# Substitutions in a minibinder against an Ohtaekwangia BON domain-containing protein

An exposed strand edge presents backbone amides and carbonyls that need partners once water is displaced. At this site on a BON domain-containing protein from Ohtaekwangia, a binder had to satisfy such an edge while also accommodating aliphatic side chains and a helical face bearing both positive and negative charges.

Target sequence, possibly a single domain of the protein: MKNSKELQHDVQEALTQNPSLKEKISDLRTSVNNGYVIITGTADNVKLRQQVDQVVRNIPGITFRNDIKIASPITQRVAVQIDWINGKIGLTQ

Starting minibinder, 79 residues: SEENIVTEVEIIIGGYTATILLAADEMREVREGIAAGGTDSKEFRRTLDALHDAIKNRASEFEIMEIFLKLARVMRDAQ

A model of the two together, with the target as the first chain:
């Protein structure tokens, strides 16, 4: 299995090879804890954070968590209430 | 434009709560799934239980988001 240095390298390489992410790597941090990768930092928008997630999840053998924060202001808030037992779901705004 | 819309979604299930952030297209999928209301399948029950467990066990926002979006798609596509 890959060690921490190898995992960190694989993440950095994957992010560097993506042109949209290349300029944002300095805003992100990759750490490895017992073979578990954690990515932190700040993304300008939700799509950037999602793009990091897609790139990293395709790394062979990766187990990771994406803890990137979104800098963009929240423009809408909704609640989704789920009756777990009866399988009923509703939106509340 | 749509790419600037960020919806904060509070998911409340079984006494547990999680908060995720969705882009406009993802929130549209959620609204479509809820409107379709396809909740009668084994896949729906399995996905709902996975969502509950992920929230209860404090899984990452992205794992919870992934399961929640899958749930919306299952409700839309119900069979």
């Amino acid at each position: 299995m890959k060690n921490s240095k190898e995992l960190q390298h694989d993440v950095q390489e994957a992010l560097t090879q993506n042109p949209s992410l290349k300029e944002k790597i300095s805003d992100l941090r990759t750490s490895v804890n017992n073979g578990y990768v954690i990515i932190t930092g700040t993304a300008d928008n939700v799509k950037l954070r999602q793009q990091v997630d897609q790139v990293v999840r395709n790394i062979p053998g990766i187990t990771f968590r994406n803890d990137i924060k979104i800098a963009s202001p929240i423009t809408q808030r909704v609640a989704v209430q789920i009756d777990w037992i009866n399988g009923k779901i509703g939106l509340t705004q | 434009s749509e790419e600037n819309i960020v919806t904060e979604v509070e998911i409340i299930i079984g006494g547990y709560t999680a908060t995720i952030l969705l882009a406009a297209d993802e929130m549209r999928e959620v609204r479509e799934g809820i409107a379709a209301g396809g909740t009668d399948s084994k896949e729906f029950r399995r996905t709902l239980d996975a969502l509950h467990d992920a929230i209860k066990n404090r899984a990452s926002e992205f794992e919870i988001m992934e399961i929640f979006l899958k749930l919306a798609r299952v409700m839309r596509d119900a069979q």

All structures and binding outcomes here were computed, and none was measured.

In the starting model, the binder's first strand paired with the target's backbone from T75 to I82. Its helices covered target V78, V80, I82, W84, I89 and L91, and reached the helical face around K47, R49 and Q50. A script made each substitution on the incumbent, the best design up to that point.

## 1. Position 10

E to Q at position 10, in the binder's first strand, was predicted to be neutral. Both residues made backbone hydrogen bonds with target V78 and V80, which do not require a charged side chain. Elsewhere, binder R31 gained contact with target L91, and binder S60 with the backbone of target N66, without net benefit. The starting design remained the incumbent.

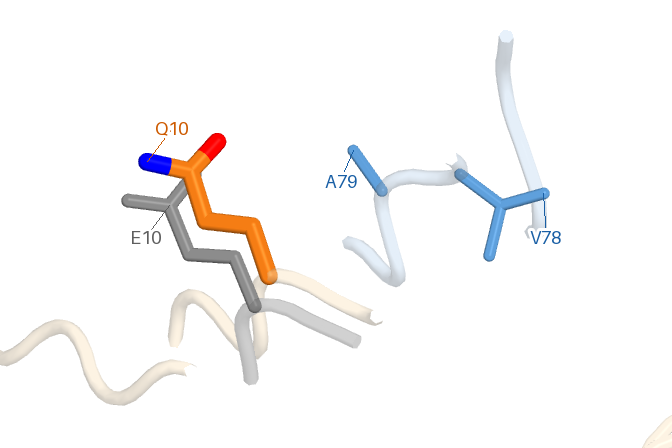
E to Q at position 10, with the old side chain gray, the new one orange, and target V78 and A79 blue. Dashes in these pictures mark polar contacts in a single prediction; the text follows the consensus of the predictions, so the two can differ.

## 2. Position 68

F to E at position 68, in the third helix, was predicted to be severely damaging and was discarded. The phenyl ring had rested against target V80, whereas the variant could not be placed reliably. A carboxylate would probably pay heavily for losing water beside that valine.

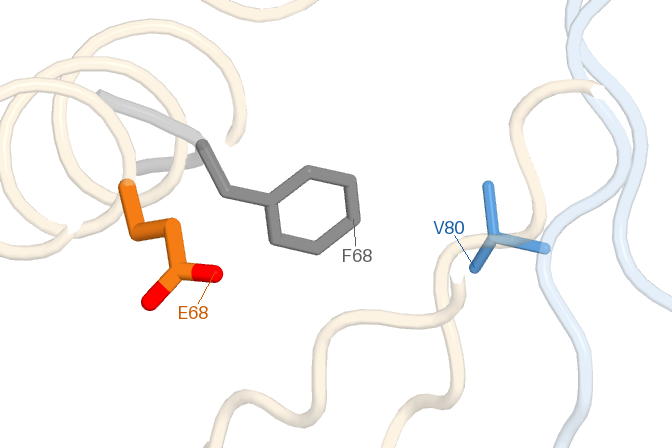
F to E at position 68, overlaid on the incumbent's pose beside target V80.

## 3. Position 23

A to E at position 23 was predicted to be tolerated, leaving the incumbent in place. The alanine, in a loop, had touched target K47. Glutamate instead lay against target V46 and hydrogen-bonded to its backbone, apparently an even exchange.

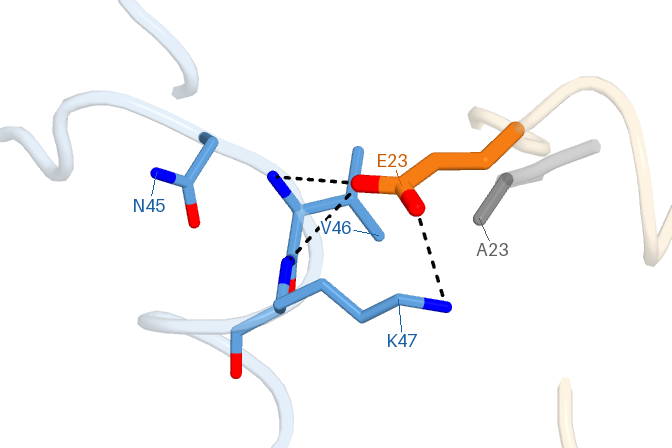
A to E at position 23, with target N45, V46 and K47.

## 4. Positions 10 and 61

E to Q at position 10 and E to K at position 61 were together predicted to be neutral, and neither was kept. The backbone pairing at position 10 persisted. Binder E61 had formed a salt bridge with target R49, but lysine found no lasting partner, and binder F62 lost contact with target N66. The bridge therefore seemed dispensable, as ion pairs exposed to water often are.

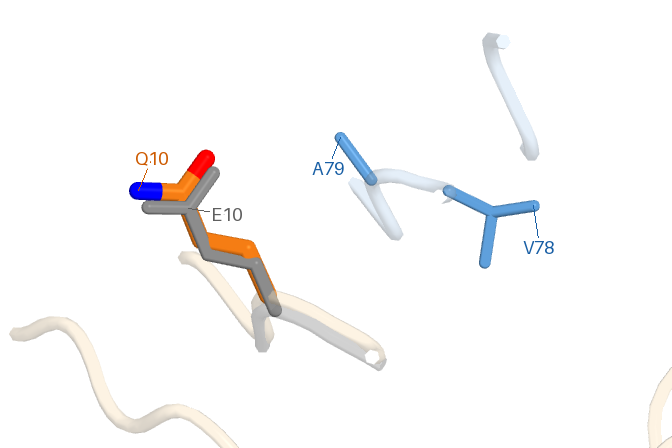
E to Q at position 10, one of this design's two substitutions, with target V78 and A79.

## 5. Position 31

R to K at position 31, in the first helix, left predicted affinity essentially unchanged and was not adopted. Arginine had only grazed target Q76, V78, L91 and Q93. Lysine kept the charge and settled against L91, which apparently added little.

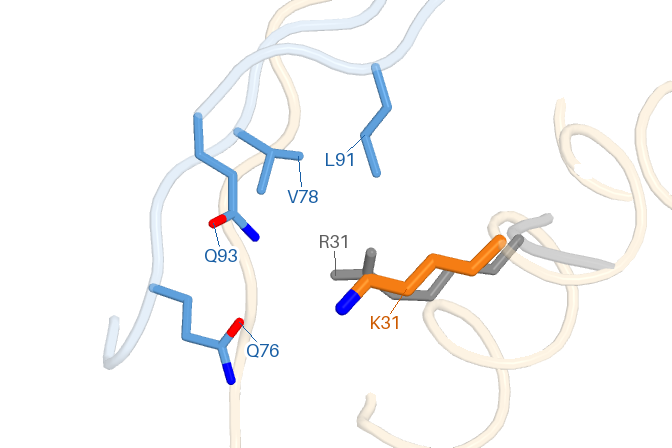
R to K at position 31, with target Q76, V78, L91 and Q93.

## 6. Position 12

I to L at position 12 was predicted to be beneficial, and this design became the incumbent. Leucine preserved the backbone hydrogen bonds to target V80 and I82, while isoleucine's packing against target Q81 was absent in this model. Moving the branch away from the backbone may have eased the local fit, but the contacts did not explain the gain.

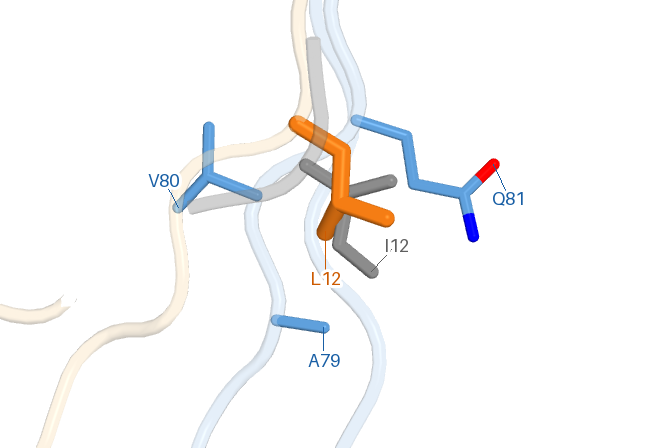
I to L at position 12, with target A79, V80 and Q81.

## 7. Position 6

V to I at position 6 was strongly disfavored by the calculation and was rejected. Valine, at the start of the first strand, had nestled against target V46 and I74 while its backbone bonded to T75 and Q76. With isoleucine no reliable complex emerged, leaving it unclear why one extra carbon cost so much in this sequence.

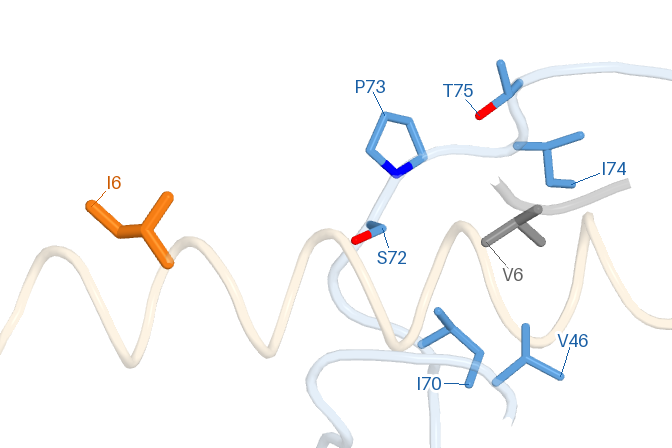
V to I at position 6, overlaid on the incumbent's pose near target V46, S72, I74 and T75.

## 8. Position 8

E to W at position 8 was predicted to be highly deleterious, so the incumbent stood. Glutamate had paired with the backbone of target Q76 and V78, leaned on I74 and R77, and formed a salt bridge with R77. The variant had no dependable placement. Either the lost charge or the bulk of the indole could have been responsible.

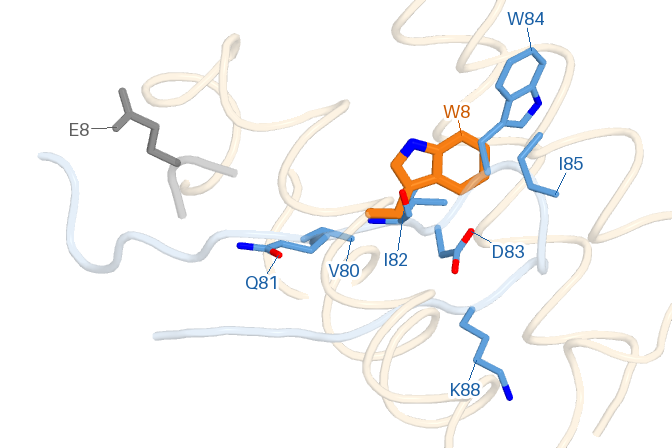
E to W at position 8, overlaid on the incumbent's pose, with target V80 through I85 and K88.

## 9. Position 10

With E to F at position 10, predicted affinity was much lower, and the design was dropped. Glutamate had paired with target V80 and V78 through its backbone, but the variant's binding mode was uncertain. Since glutamine had been tolerated, the ring's size or hydrophobicity was a likelier cause than the loss of charge.

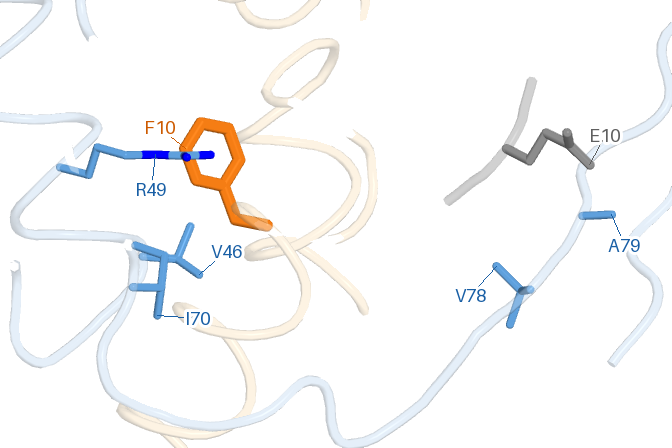
E to F at position 10, overlaid on the incumbent's pose, with target V46, R49, I70, V78 and A79.

## 10. Position 22

L to V at position 22, in the second strand, was predicted to be neutral and was not retained. Both side chains merely brushed target V46. Nearby contacts shifted: binder L21, R31 and R58 gained target I70, L91 and R65, respectively, while binder V6 lost its packing against target V46 and I74, and binder A23 left target K47. These changes apparently balanced.

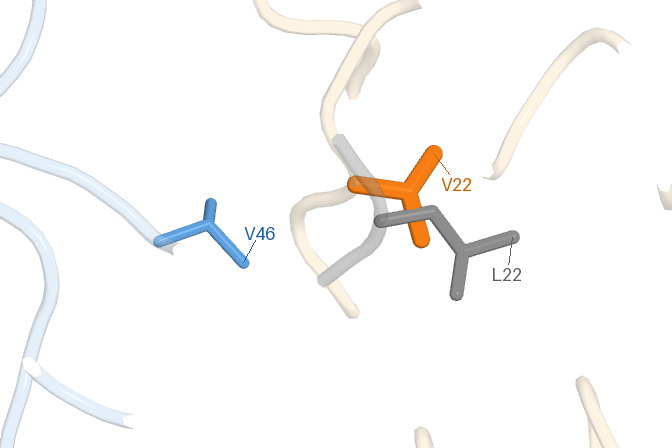
L to V at position 22, beside target V46.

## 11. Position 22

L to K at position 22 was predicted to be very damaging and was set aside. Although leucine had hardly reached target V46, the lysine variant yielded no trustworthy complex. Given that valine was tolerated, a nonpolar residue here may support the binder's own fold. Repulsion from target K47 was another possibility.

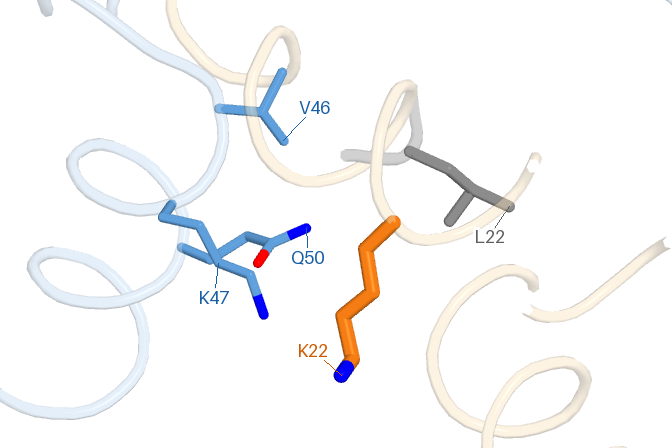
L to K at position 22, overlaid on the incumbent's pose near target V46, K47 and Q50.

## 12. Position 26

E to Q at position 26, in the first helix, was predicted to be strongly advantageous, and it joined L12 in a new incumbent. Both residues lay against target K47 and hydrogen-bonded to target Q50, so the contacts alone gave no explanation. Glutamate had made no salt bridge there, and an amide may have provided the same interactions at a lower desolvation cost.

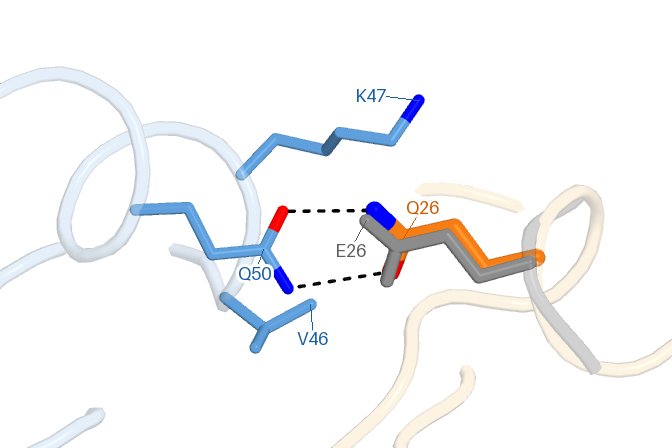
E to Q at position 26, with target V46, K47 and Q50.

## 13. Position 6

V to I at position 6, now with binder Q26 present, was again predicted to be highly deleterious and was not kept. Valine had touched target I74 and paired with T75 and Q76, whereas the variant once more lacked a credible pose. The improvement in the first helix had not made isoleucine acceptable.

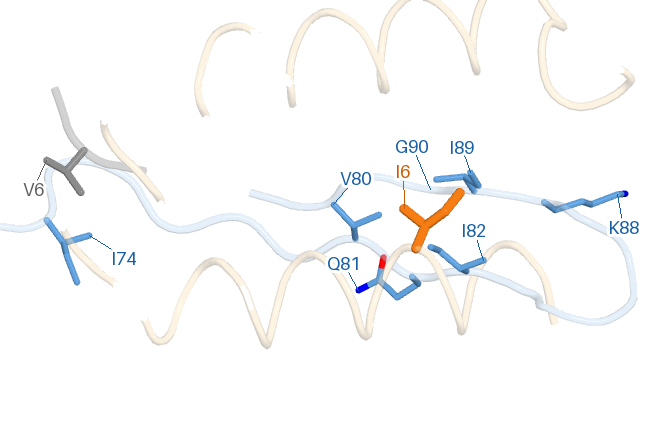
V to I at position 6, overlaid on the incumbent's pose, with target residues including I74, V80, I82 and I89.

## 14. Position 23

A to K at position 23 sharply lowered predicted affinity, and alanine stayed. Contact shifted from target K47 to V46, while binder D25 lost its salt bridge to K47 and binder Q26 lost its packing there. Glutamate had been tolerated at this position, albeit in an earlier incumbent, which suggested repulsion between the two lysines more than a lack of room.

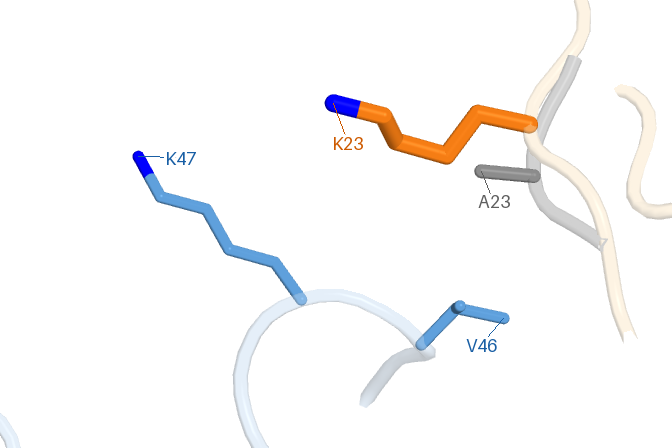
A to K at position 23, with target V46 and K47.

## 15. Positions 5 and 6

I to E at position 5 combined with V to I at position 6 was favored by the calculation, and both entered the incumbent. Binder I5 had only skimmed target T75 and Q76, whereas E5 hydrogen-bonded to Q76. Binder I6 kept valine's backbone bonds and its contact with target I74, and also reached V46 and S72.

This design differed from design 13 only at position 5, so that substitution made I6 acceptable, perhaps by securing the end of the strand. E5 was never tested with V6, so whether isoleucine itself helped remained unknown.

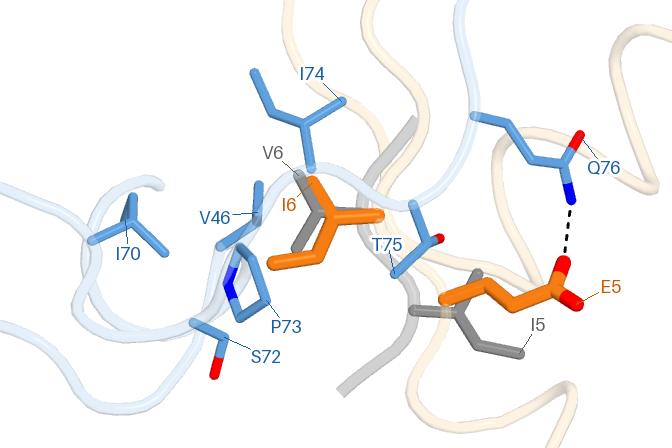
I to E at position 5 and V to I at position 6, with target V46, S72, I74, T75 and Q76.

## 16. Position 62

F to E at position 62, in the third helix, was predicted to be deleterious and was rejected. The ring had spread across target Q50, D53, Q54 and R57. Glutamate still touched Q50 and D53 and formed a salt bridge with target R49, but brought its charge close to that of D53. Target R57 gained a bridge to binder E66 and lost its hydrogen bond to binder S60. Repulsion and reduced coverage probably outweighed the new ion pairs.

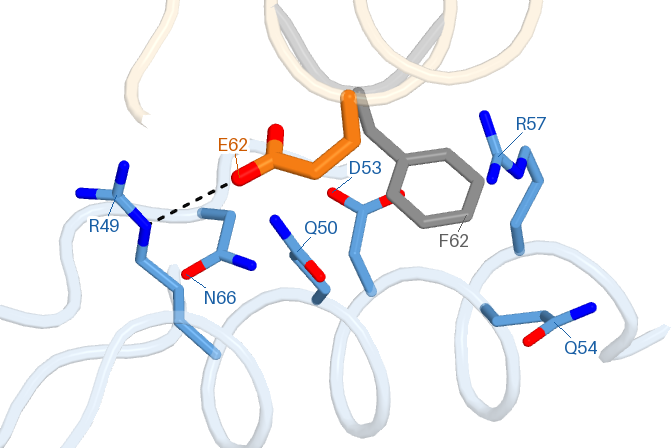
F to E at position 62, with target R49, Q50, D53, Q54 and R57.

## What this target wants from a binder

Design 15 was the best overall, with predicted affinity far higher than at the start. It carried I to E at position 5, V to I at position 6, I to L at position 12 and E to Q at position 26.

Final sequence: SEENEITEVEILIGGYTATILLAADQMREVREGIAAGGTDSKEFRRTLDALHDAIKNRASEFEIMEIFLKLARVMRDAQ

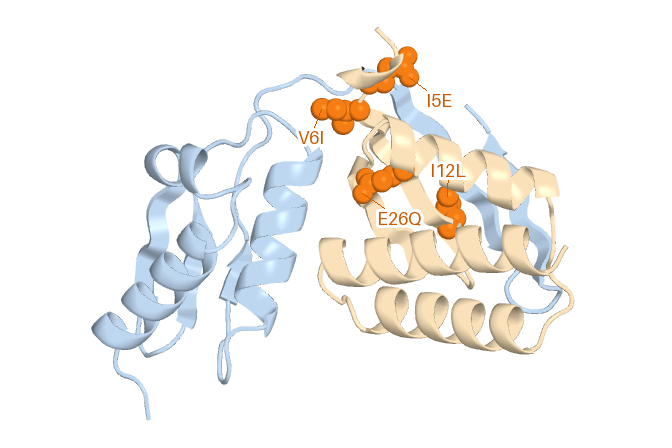
The final complex, with the target pale blue, the binder pale orange and the substituted side chains as orange spheres.

The predictions favored a binder strand, positions 6 to 12, paired with target T75 to I82. Along it they preferred glutamate over tryptophan at 8, beside target R77, glutamate or glutamine over phenylalanine at 10, and leucine over isoleucine at 12. Position 6 took valine, or isoleucine only when accompanied by E5.

Around that strand, the models favored binder F68 against target V80, binder F62 across the helical face, and an aliphatic residue at binder position 22. Binder I13, I34, F44, L48 and M75 covered the nonpolar surface from target I82 to L91, although they were never varied. Near target K47 and Q50, the preferred residue at binder position 26 was neutral glutamine.

The calculation disfavored lysine at binder positions 22 and 23, glutamate in place of F62 or F68, and the aromatic residues tried at 8 and 10. Salt bridges alone were a poor guide to predicted affinity: losing one at position 61 was tolerated, while gaining one at 62 did not make up for the lost ring.